Mutations in a minibinder against bacteriophytochrome cph2

The target is bacteriophytochrome cph2 from Pseudomonadota.

Target sequence: MAVNVSARQFRQADFVDQLAAILRHSGAEPTRLKLELTESLVLDNVADTITKMNAIKRLGVTFSMDDFGTGYSSLSYLTRLPLDQIKIDRAFVNRLPDNQSDAVIAQTIVTMGRSLGLKVVAEGVENEAQYRFLDSHGCDGYQGYLFSRPLASDDFARFLKQRSS

Starting binder sequence: QKKKFRKRLKKLLLEFFKILLGDDDDKAEEIVDKLMEAVKDNEEAFEALFKFFYNLLKPFAKEDPDYKELFKKFEELYEEYEYEREKKQ

Backbone model:
């Protein structure tokens, strides 16, 4: 389960305690919760962010960085943050694989994420060609129209074959 | 001429990934070889890769001494690259 966290919520002094109490009361499995952070939230106060992320990870919760590559992310923060996942912005996916500039950027993001031990998820995947490009370079997950339809495995395979003919 | 810039960029990317990955020089070489192969026949893709790392490293020049000197090398190479492109106009 992925949940976006606002900077206002995250910066509250008791945010970690509130999250821990919610998890205990609800009985929710912390390892199934993923908090999505934006680059701007992180850059606002890196030290506070790292401290809170470490405390939250001790609960078993994981973190994802949204919109990586669009906001001039600091590589120094990427290596210091206890992240579990990064998400490739749809801006780098939309024209795959034919736009070679976007293709090399998407490949670079996948390569960097994997090298840092992060899972890489691509947003805005709409067609099989985009999926195949990202999958061939080691992308770990996908979101978008292609993956939002409830298709049986056999129907999905036939769908891909029909479009590639 | 263009092979000269590609060789120099490859060297800088190796420095980058060695810093990022610590002592795993073989992994850094593998990664950089894949990236350079992806752009070897496409100048637009090469420029996009170059600009991506320039923008990625630029904030580090203010905050991280390990990347500050690397960014200076990237900046110098990128300025030389842009100068040579403008001369051909």
């Amino acid at each position: 389960m992925a949940v976006n966290v606002s900077a206002r919520q995250f910066r509250q002094a008791d945010f970690v305690d509130q999250l821990a109490a919610i998890l205990r009361h609800s009985g929710a499995e912390p390892t199934r919760l993923k908090l999505e952070l934006t680059e701007s939230l992180v850059l606002d106060n890196v030290a506070d962010t790292i401290t809170k992320m470490n405390a939250i990870k001790r609960l078993g919760v994981t973190f994802s960085m949204d919109d990586f590559g669009t906001g001039y992310s600091s590589l120094s923060y990427l290596t210091r943050l206890p992240l579990d996942q990064i998400k490739i912005d749809r801006a780098f996916v939309n024209r795959l694989p034919d736009n070679q500039s976007d293709a090399v950027i998407a490949q670079t993001i996948v390569t960097m994420g994997r090298s840092l031990g992060l899972k890489v998820v691509a947003e805005g995947v709409e067609n099989e060609a985009q999926y195949r490009f990202l999958d061939s370079h080691g992308c770990d997950g996908y979101q978008g129209y292609l993956f939002s339809r409830p298709l049986a495995s056999d129907d999905f395979a036939r769908f891909l074959k029909q479009r590639s003919s | 001429q263009k092979k000269k810039f590609r060789k120099r960029l490859k060297k800088l990317l190796l420095e980058f990934f060695k810093i990022l990955l610590g002592d795993d020089d073989d992994k850094a070489e593998e990664i950089v070889d894949k990236l350079m192969e992806a752009v070897k026949d496409n100048e637009e893709a090469f420029e996009a890769l170059f600009k991506f790392f320039y923008n990625l490293l630029k904030p580090f020049a203010k905050e991280d001494p390990d990347y500050k000197e690397l960014f200076k090398k990237f900046e110098e190479l990128y300025e030389e690259y842009e100068y040579e492109r403008e001369k051909k106009q």

Every structure and effect described here is a computed prediction, not a measurement.

Q: Binder Leu20 rests against target Leu116, and binder Asn55 against target Tyr72. What follows from mutating leucine 20 to alanine and asparagine 55 to arginine?

A: Predicted binding is reduced, and the starting design remains the baseline. The variant cannot be placed reliably on the target, so its contacts offer no explanation.

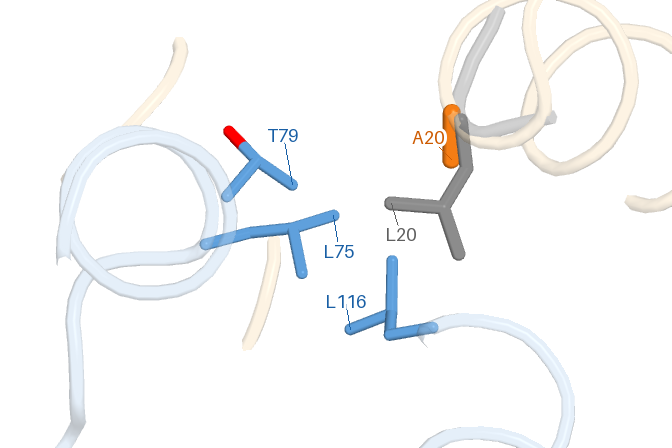
Leucine 20 to alanine, overlaid on the earlier pose, with the old side chain gray, the new one orange and target Leu75, Thr79 and Leu116 blue. Dashes in these pictures mark polar contacts in a single prediction; only those that persist from model to model count as bonds in the text.

Q: Binder Leu21 touches target Ser115, the Glu44 backbone hydrogen-bonds to target Ser101, and Leu49 meets target Val104. What about leucine 21 to glycine, glutamate 44 to lysine and leucine 49 to phenylalanine?

A: The variant ranks lower and is dropped. Its pose is uncertain, though glycine may weaken the first helix.

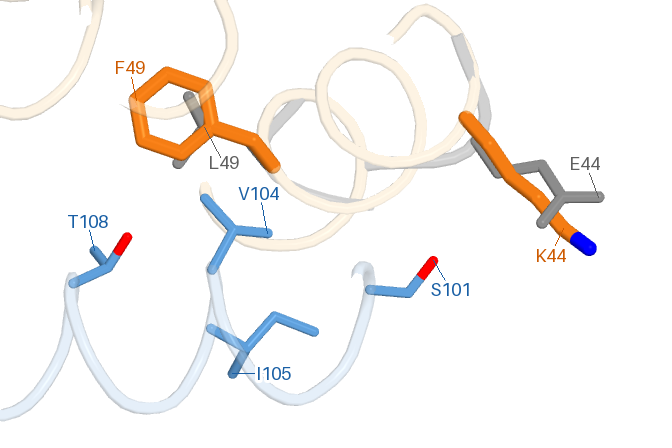
Leucine 49 to phenylalanine and glutamate 44 to lysine, near target Ser101, Val104, Ile105 and Thr108.

Q: In the binder's loops, Asn42 hydrogen-bonds to target Gln100 and Asp64 grazes target Ser76. How do asparagine 42 to threonine and aspartate 64 to phenylalanine fare?

A: The variant is predicted to bind worse, so the baseline stands. No dependable pose emerges to show which mutation matters.

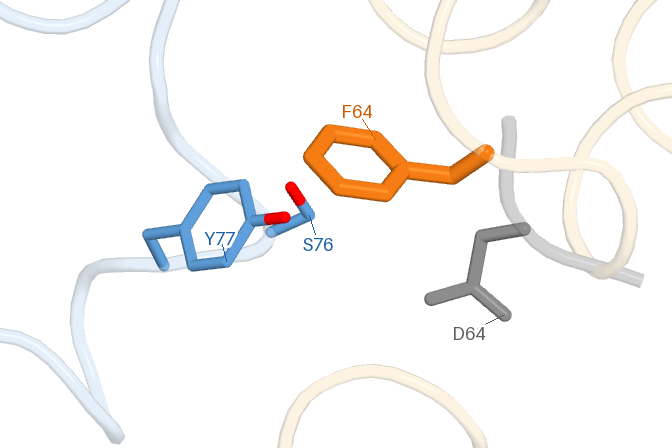
Aspartate 64 to phenylalanine, beside target Ser76 and Tyr77.

Q: Binder Phe16 contacts target Leu75, the Glu44 backbone bonds to target Ser101, and Phe60 covers target Ser74, Leu75 and Ser76. What happens with phenylalanine 16 to tryptophan, glutamate 44 to methionine and phenylalanine 60 to tyrosine?

A: Predicted binding is reduced, and none is kept. The larger rings may fit poorly around target Leu75, but the placement is too uncertain to tell.

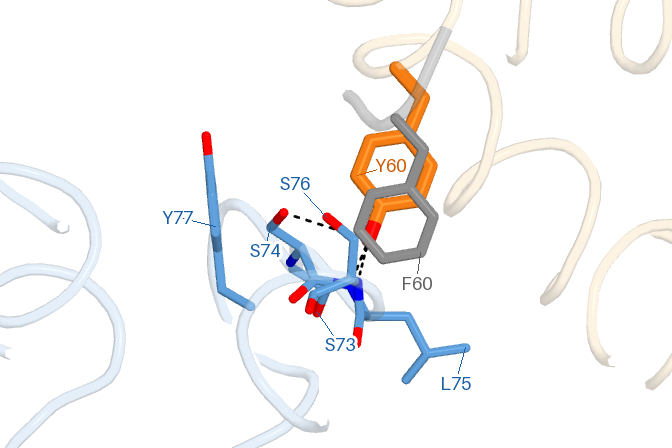
Phenylalanine 60 to tyrosine, along target Ser73 through Tyr77.

Q: Binder Leu20 meets target Leu116, Leu57 has no lasting target contact, and Phe60 lies over target Ser74 through Ser76. What comes of leucine 20 to alanine, leucine 57 to methionine and phenylalanine 60 to aspartate?

A: The modelled interface improves, and this variant becomes the baseline. Asp60, in the third helix, hydrogen-bonds to target Ser74 and the Ser76 backbone. Ala20 touches target Leu75, while Met57 makes no steady contact. Elsewhere, binder Ile31 replaces Leu21 against target Ser115, and Glu44 loses its bond to target Ser101. A small carboxylate probably suits the hydroxyl and backbone groups around target Ser74 better than a ring does, although the three mutations are not tested separately.

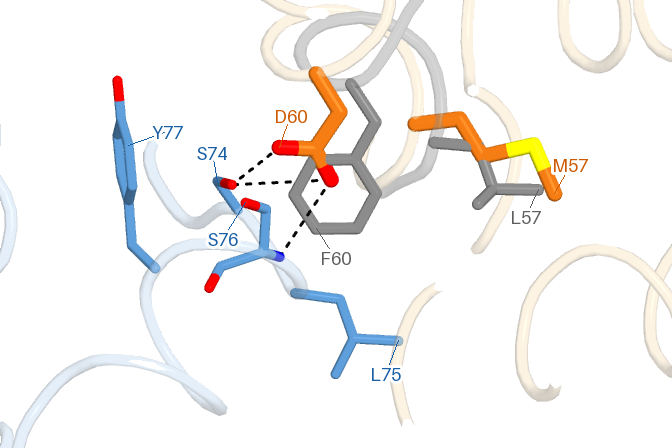
Phenylalanine 60 to aspartate and leucine 57 to methionine, with target Ser74 through Tyr77.

Q: Binder Glu44 now brushes target Gln100 and Ser101, Leu49 meets target Thr108, and Asp60 bonds to target Ser74 and Ser76. What about glutamate 44 to asparagine, leucine 49 to phenylalanine and aspartate 60 to leucine?

A: Predicted binding is greatly reduced, and the variant is discarded. It has no reliable pose. Leucine cannot make the aspartate's side-chain hydrogen bonds, which plausibly contributes.

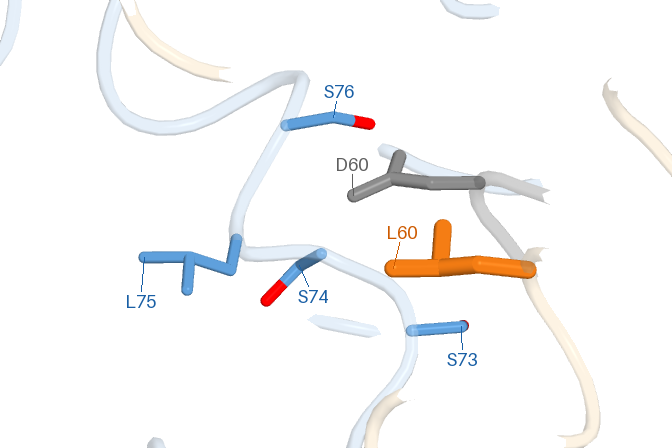
Aspartate 60 to leucine, beside target Ser73 through Ser76.

Q: Binder Glu44 lightly touches target Gln100 and Ser101, while Leu56 sits against target Ser73, Ser74 and Leu75. How do glutamate 44 to glutamine and leucine 56 to tyrosine affect the complex?

A: The modelled interface deteriorates sharply, and the baseline stays. Gln44 only grazes target Gln100. Tyr56 hydrogen-bonds to target Glu39 and the Gly69 backbone, but binder Ala20 leaves target Leu75 and Asn42 loses its bond to target Gln100. The bulky ring may shift the binder at a cost that its new bonds cannot repay.

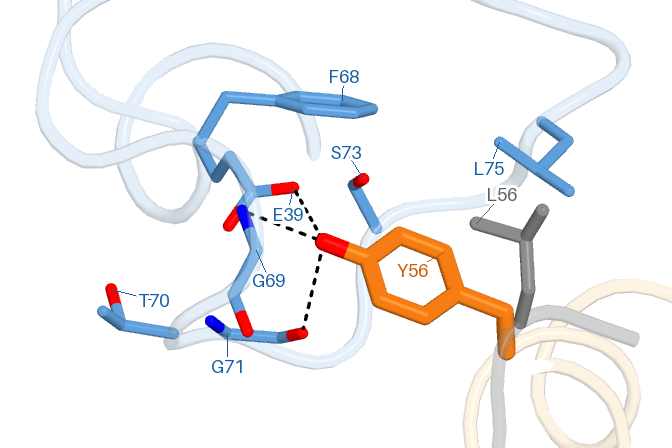
Leucine 56 to tyrosine, among target Glu39, Phe68, Gly69, Ser73 and Leu75.

Q: Binder Ala38, in the second helix, just reaches target Gln107, and Asn55, in the third, now lacks a steady partner. What follows from alanine 38 to leucine and asparagine 55 to arginine?

A: The pair is predicted to stabilize the complex and enters the baseline. Leu38 settles against target Gln107 and Arg55 hydrogen-bonds to the target's Gly69 backbone, while binder Ala45 loses target Val104. The longer side chains likely bridge gaps, though either could account for the gain. Ala20 and Arg55 together rank lower on the starting design, so their effect seems to depend on the surrounding sequence.

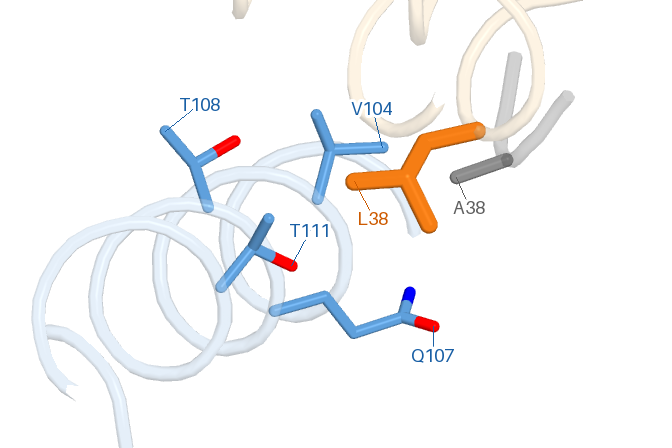
Alanine 38 to leucine, near target Val104, Gln107, Thr108 and Thr111.

Q: Binder Tyr67, in the fourth helix, leans on target Ser76. What does tyrosine 67 to aspartate do?

A: The variant is predicted to bind worse and is set aside. Asp67 hydrogen-bonds to target Ser74 and Ser76, but binder Ala20, Lys27 and Glu44 lose their respective contacts with target Leu75, Ser115 and Gln100. A second carboxylate may compete with binder Asp60 for the same serines.

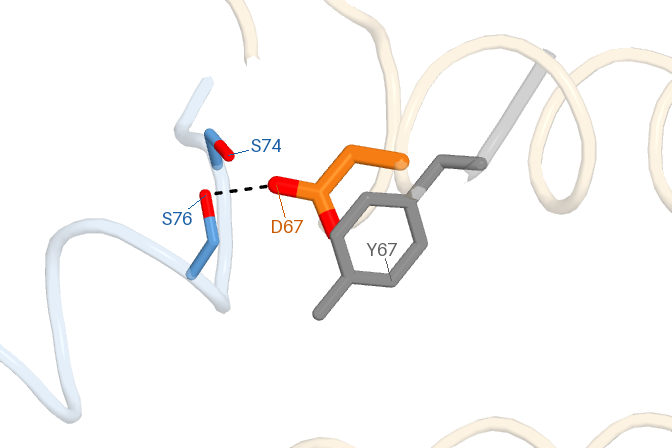
Tyrosine 67 to aspartate, with target Ser74 and Ser76.

Q: Binder Phe16 lies against target Leu75, and Leu35 against target Thr108 and Thr111. What happens with phenylalanine 16 to asparagine and leucine 35 to glutamine?

A: Predicted binding is reduced, leaving the baseline in place. Asn16 hardly reaches target Leu75, and Gln35 hydrogen-bonds to target Thr108 but loses Thr111. Despite some added contacts elsewhere, these polar side chains probably replace hydrophobic packing poorly.

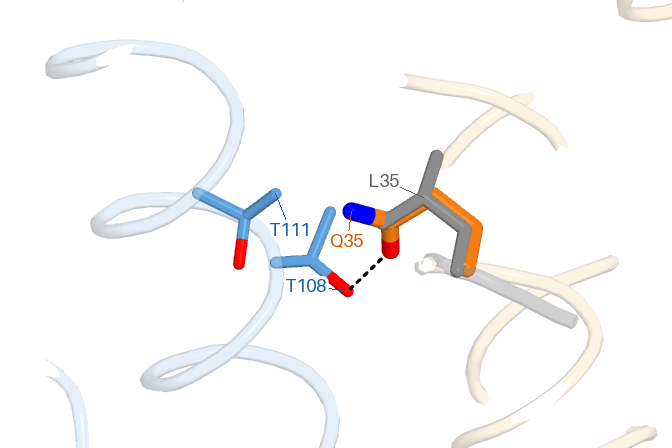
Leucine 35 to glutamine, facing target Thr108 and Thr111.

Q: Binder Phe16 touches target Leu75, Phe52 spans target Gly69, Ile105 and Thr108, and Leu56 meets target Ser73. What about phenylalanine 16 to tyrosine, phenylalanine 52 to threonine and leucine 56 to tyrosine?

A: This variant ranks far lower and is dropped. Tyr16 keeps target Leu75 and Tyr56 adds target Phe68, Leu75 and Met112, but Thr52 only skims target Ile105 and Thr108. Binder Pro59 loses target Tyr72, and Asp60 its bond to the target's Ser76 backbone. A cavity at position 52 and crowding at 56 are both plausible causes.

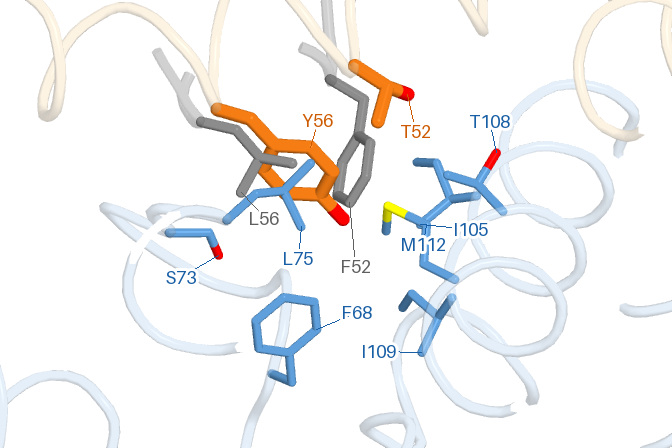
Leucine 56 to tyrosine and phenylalanine 52 to threonine, near target Phe68, Leu75, Ile105, Thr108 and Met112.

Q: Binder Pro59, in the third helix, contacts target Tyr72. What is the effect of proline 59 to alanine?

A: Predicted binding is improved, and Ala59 joins the baseline. It still touches target Tyr72, while binder Asp60 gives up a bond to the target's Ser76 side chain. The contacts do not explain the gain. Alanine restores the backbone NH that proline lacks, which may steady the helix.

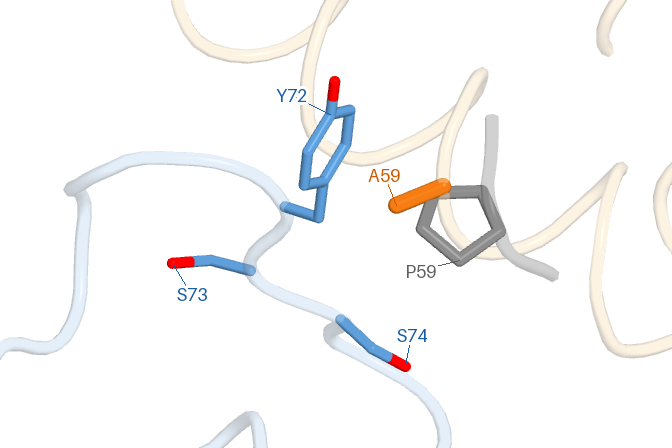
Proline 59 to alanine, beside target Tyr72, Ser73 and Ser74.

Q: Binder Asn42 touches target Gln100, Phe53 meets target Thr108 and Met112, and Glu63 rests on target Tyr77. How do asparagine 42 to leucine, phenylalanine 53 to tyrosine and glutamate 63 to histidine fare?

A: Together they are predicted to destabilize the complex and are not kept. Leu42 scarcely touches target Gln100, Tyr53 retains both partners, and His63 hydrogen-bonds to target Tyr77 and reaches target Leu43. The looser loop contact, or a hydroxyl in a nonpolar spot, may outweigh the additions.

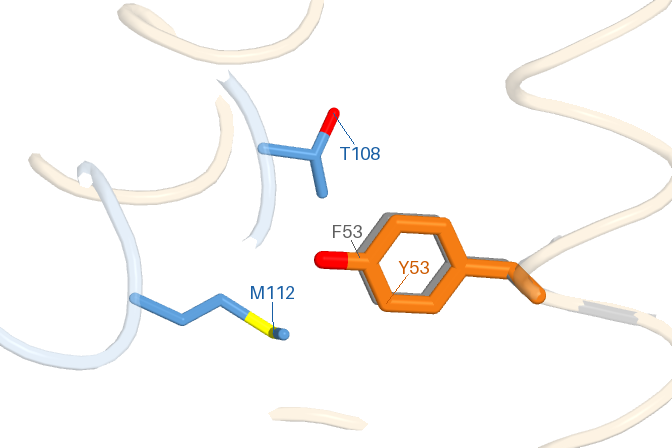
Phenylalanine 53 to tyrosine, with target Thr108 and Met112.

Q: Binder Asp60 hydrogen-bonds to target Ser74 and the backbone of target Leu75 and Ser76. What does aspartate 60 to glutamate do?

A: The modelled interface deteriorates, so aspartate stays. Glu60 keeps those bonds and adds one to the target's Ser76 side chain, but binder Tyr67 loses contact with that serine. Since the charge is the same, the extra length probably spoils the fit.

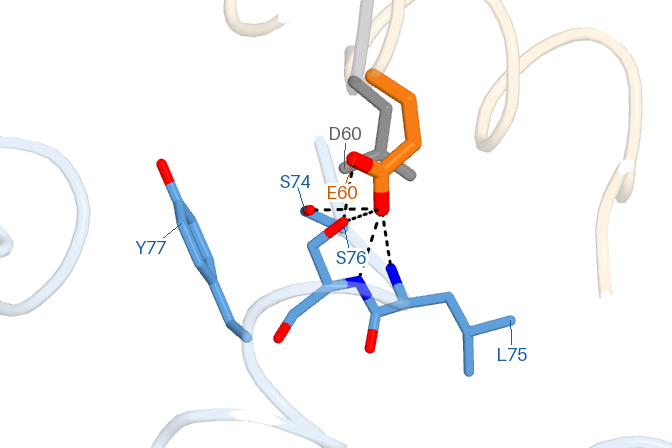
Aspartate 60 to glutamate, along target Ser74 through Tyr77.

Q: Neither binder Asp41, in a loop, nor Glu82, in the fourth helix, steadily touches the target. What follows from aspartate 41 to glycine and glutamate 82 to glutamine?

A: Predicted binding is essentially unchanged, and the baseline is retained. Neither new residue engages the target, which likely explains the tolerance.

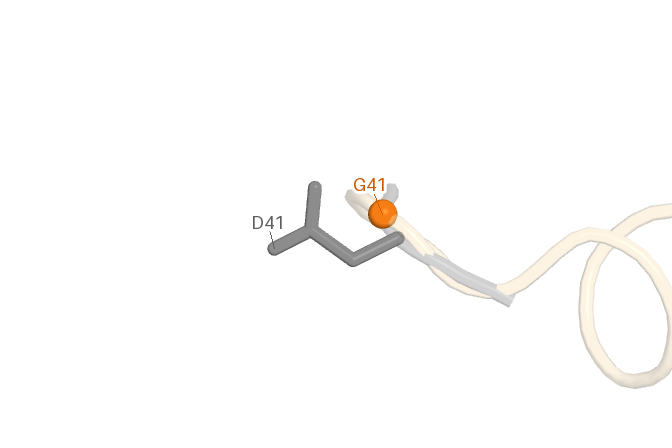
Aspartate 41 to glycine, with no target residue near enough to draw.

Q: Binder Asp60 bonds to target Ser74 through Ser76, Asp64 grazes target Ser76, and Phe71 has no consistent target contact. What about aspartate 60 to glutamate, aspartate 64 to serine and phenylalanine 71 to tyrosine?

A: The variant ranks lower and is not carried forward. Glu60 bonds to the same target stretch, while Ser64 and Tyr71 find no steady partner. Glutamate alone already reduces predicted binding, so it is the likeliest cause.

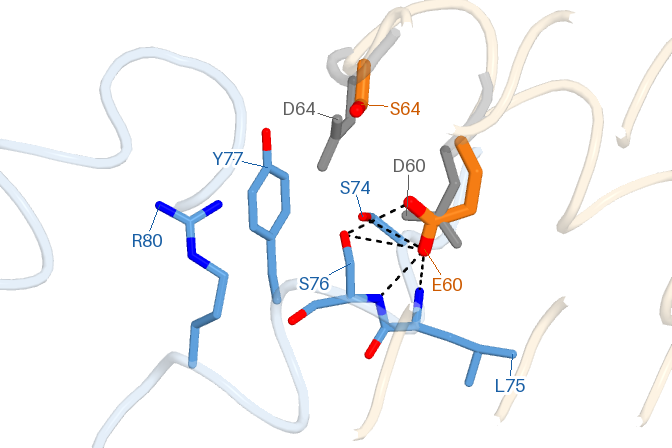
Aspartate 60 to glutamate and aspartate 64 to serine, near target Ser74 through Tyr77 and Arg80.

Q: Binder Phe16 meets target Leu75, Leu35 meets target Thr108 and Thr111, and Leu56 meets target Ser73. What happens with phenylalanine 16 to tryptophan, leucine 35 to phenylalanine and leucine 56 to isoleucine?

A: The variant is predicted to bind worse, and the baseline holds. Trp16 keeps target Leu75, Phe35 adds target Met112, and Ile56 shifts to target Ser74 and Leu75. Binder Phe17 loses target Met112, and Leu49 loses target Val104. The new shapes may displace their neighbors, even though they remain hydrophobic.

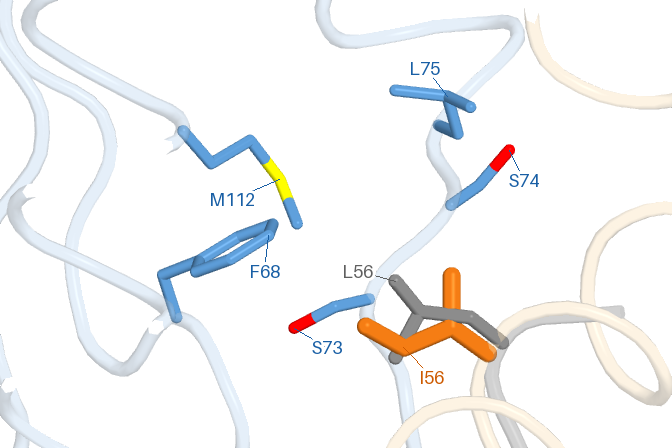
Leucine 56 to isoleucine, among target Phe68, Ser73, Ser74, Leu75 and Met112.

Q: Binder Leu35 lies across target Thr108 and Thr111. How does leucine 35 to isoleucine compare?

A: It ranks about the same, and leucine remains. Ile35 keeps only target Thr108 and binder Leu49 loses target Val104, while Asn42 gains a hydrogen bond to target Gln100. These small changes may cancel out.

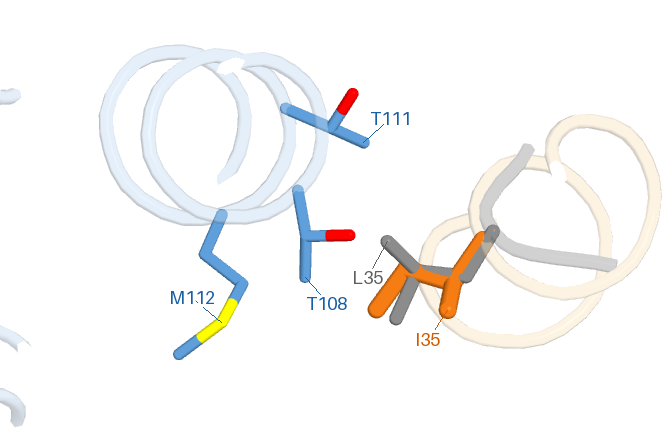
Leucine 35 to isoleucine, facing target Thr108, Thr111 and Met112.

The best design overall carries leucine 20 to alanine, alanine 38 to leucine, asparagine 55 to arginine, leucine 57 to methionine, proline 59 to alanine and phenylalanine 60 to aspartate. It ranks far higher than the starting design, and its interface is predicted with confidence.

Final binder sequence: QKKKFRKRLKKLLLEFFKIALGDDDDKAEEIVDKLMELVKDNEEAFEALFKFFYRLMKADAKEDPDYKELFKKFEELYEEYEYEREKKQ

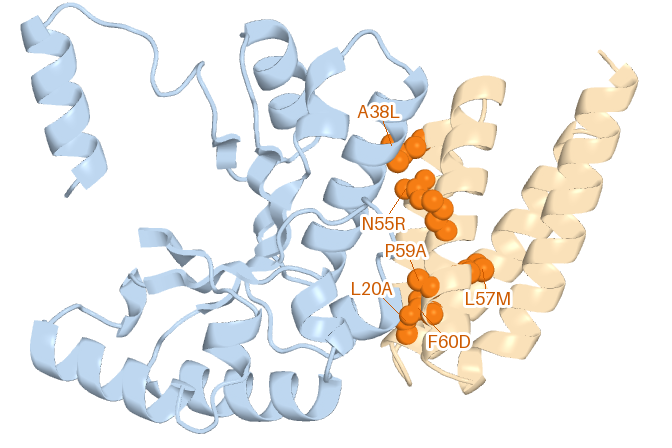
The final complex, with the target pale blue, the binder pale orange and the mutated side chains as orange spheres.

The predictions favor a binder that lays hydrophobic side chains along the target helix from Val104 to Met112 and around target Leu75. Binder Phe16, Phe17, Leu35, Leu38, Leu49, Phe52 and Phe53 supply this packing, with a small Ala20 beside them. Along the target stretch from Gly69 to Ser76, they favor a short carboxylate at binder position 60, a helix-friendly alanine at 59 and tyrosine over aspartate at 67. Leucine at 56 and a long hydrogen-bond donor at 55 complete this patch, though the evidence for them comes from combined mutations.

The predictions argue against lengthening binder Asp60 or adding a second carboxylate at 67. Less certainly, because other mutations accompany them, they disfavor tyrosine at 56, a small polar residue at 52, leucine at 60, and polar or bulkier replacements at 16 and 35. Extra hydrogen bonds do not by themselves improve predicted binding, and several variants that gain them while losing existing packing rank lower.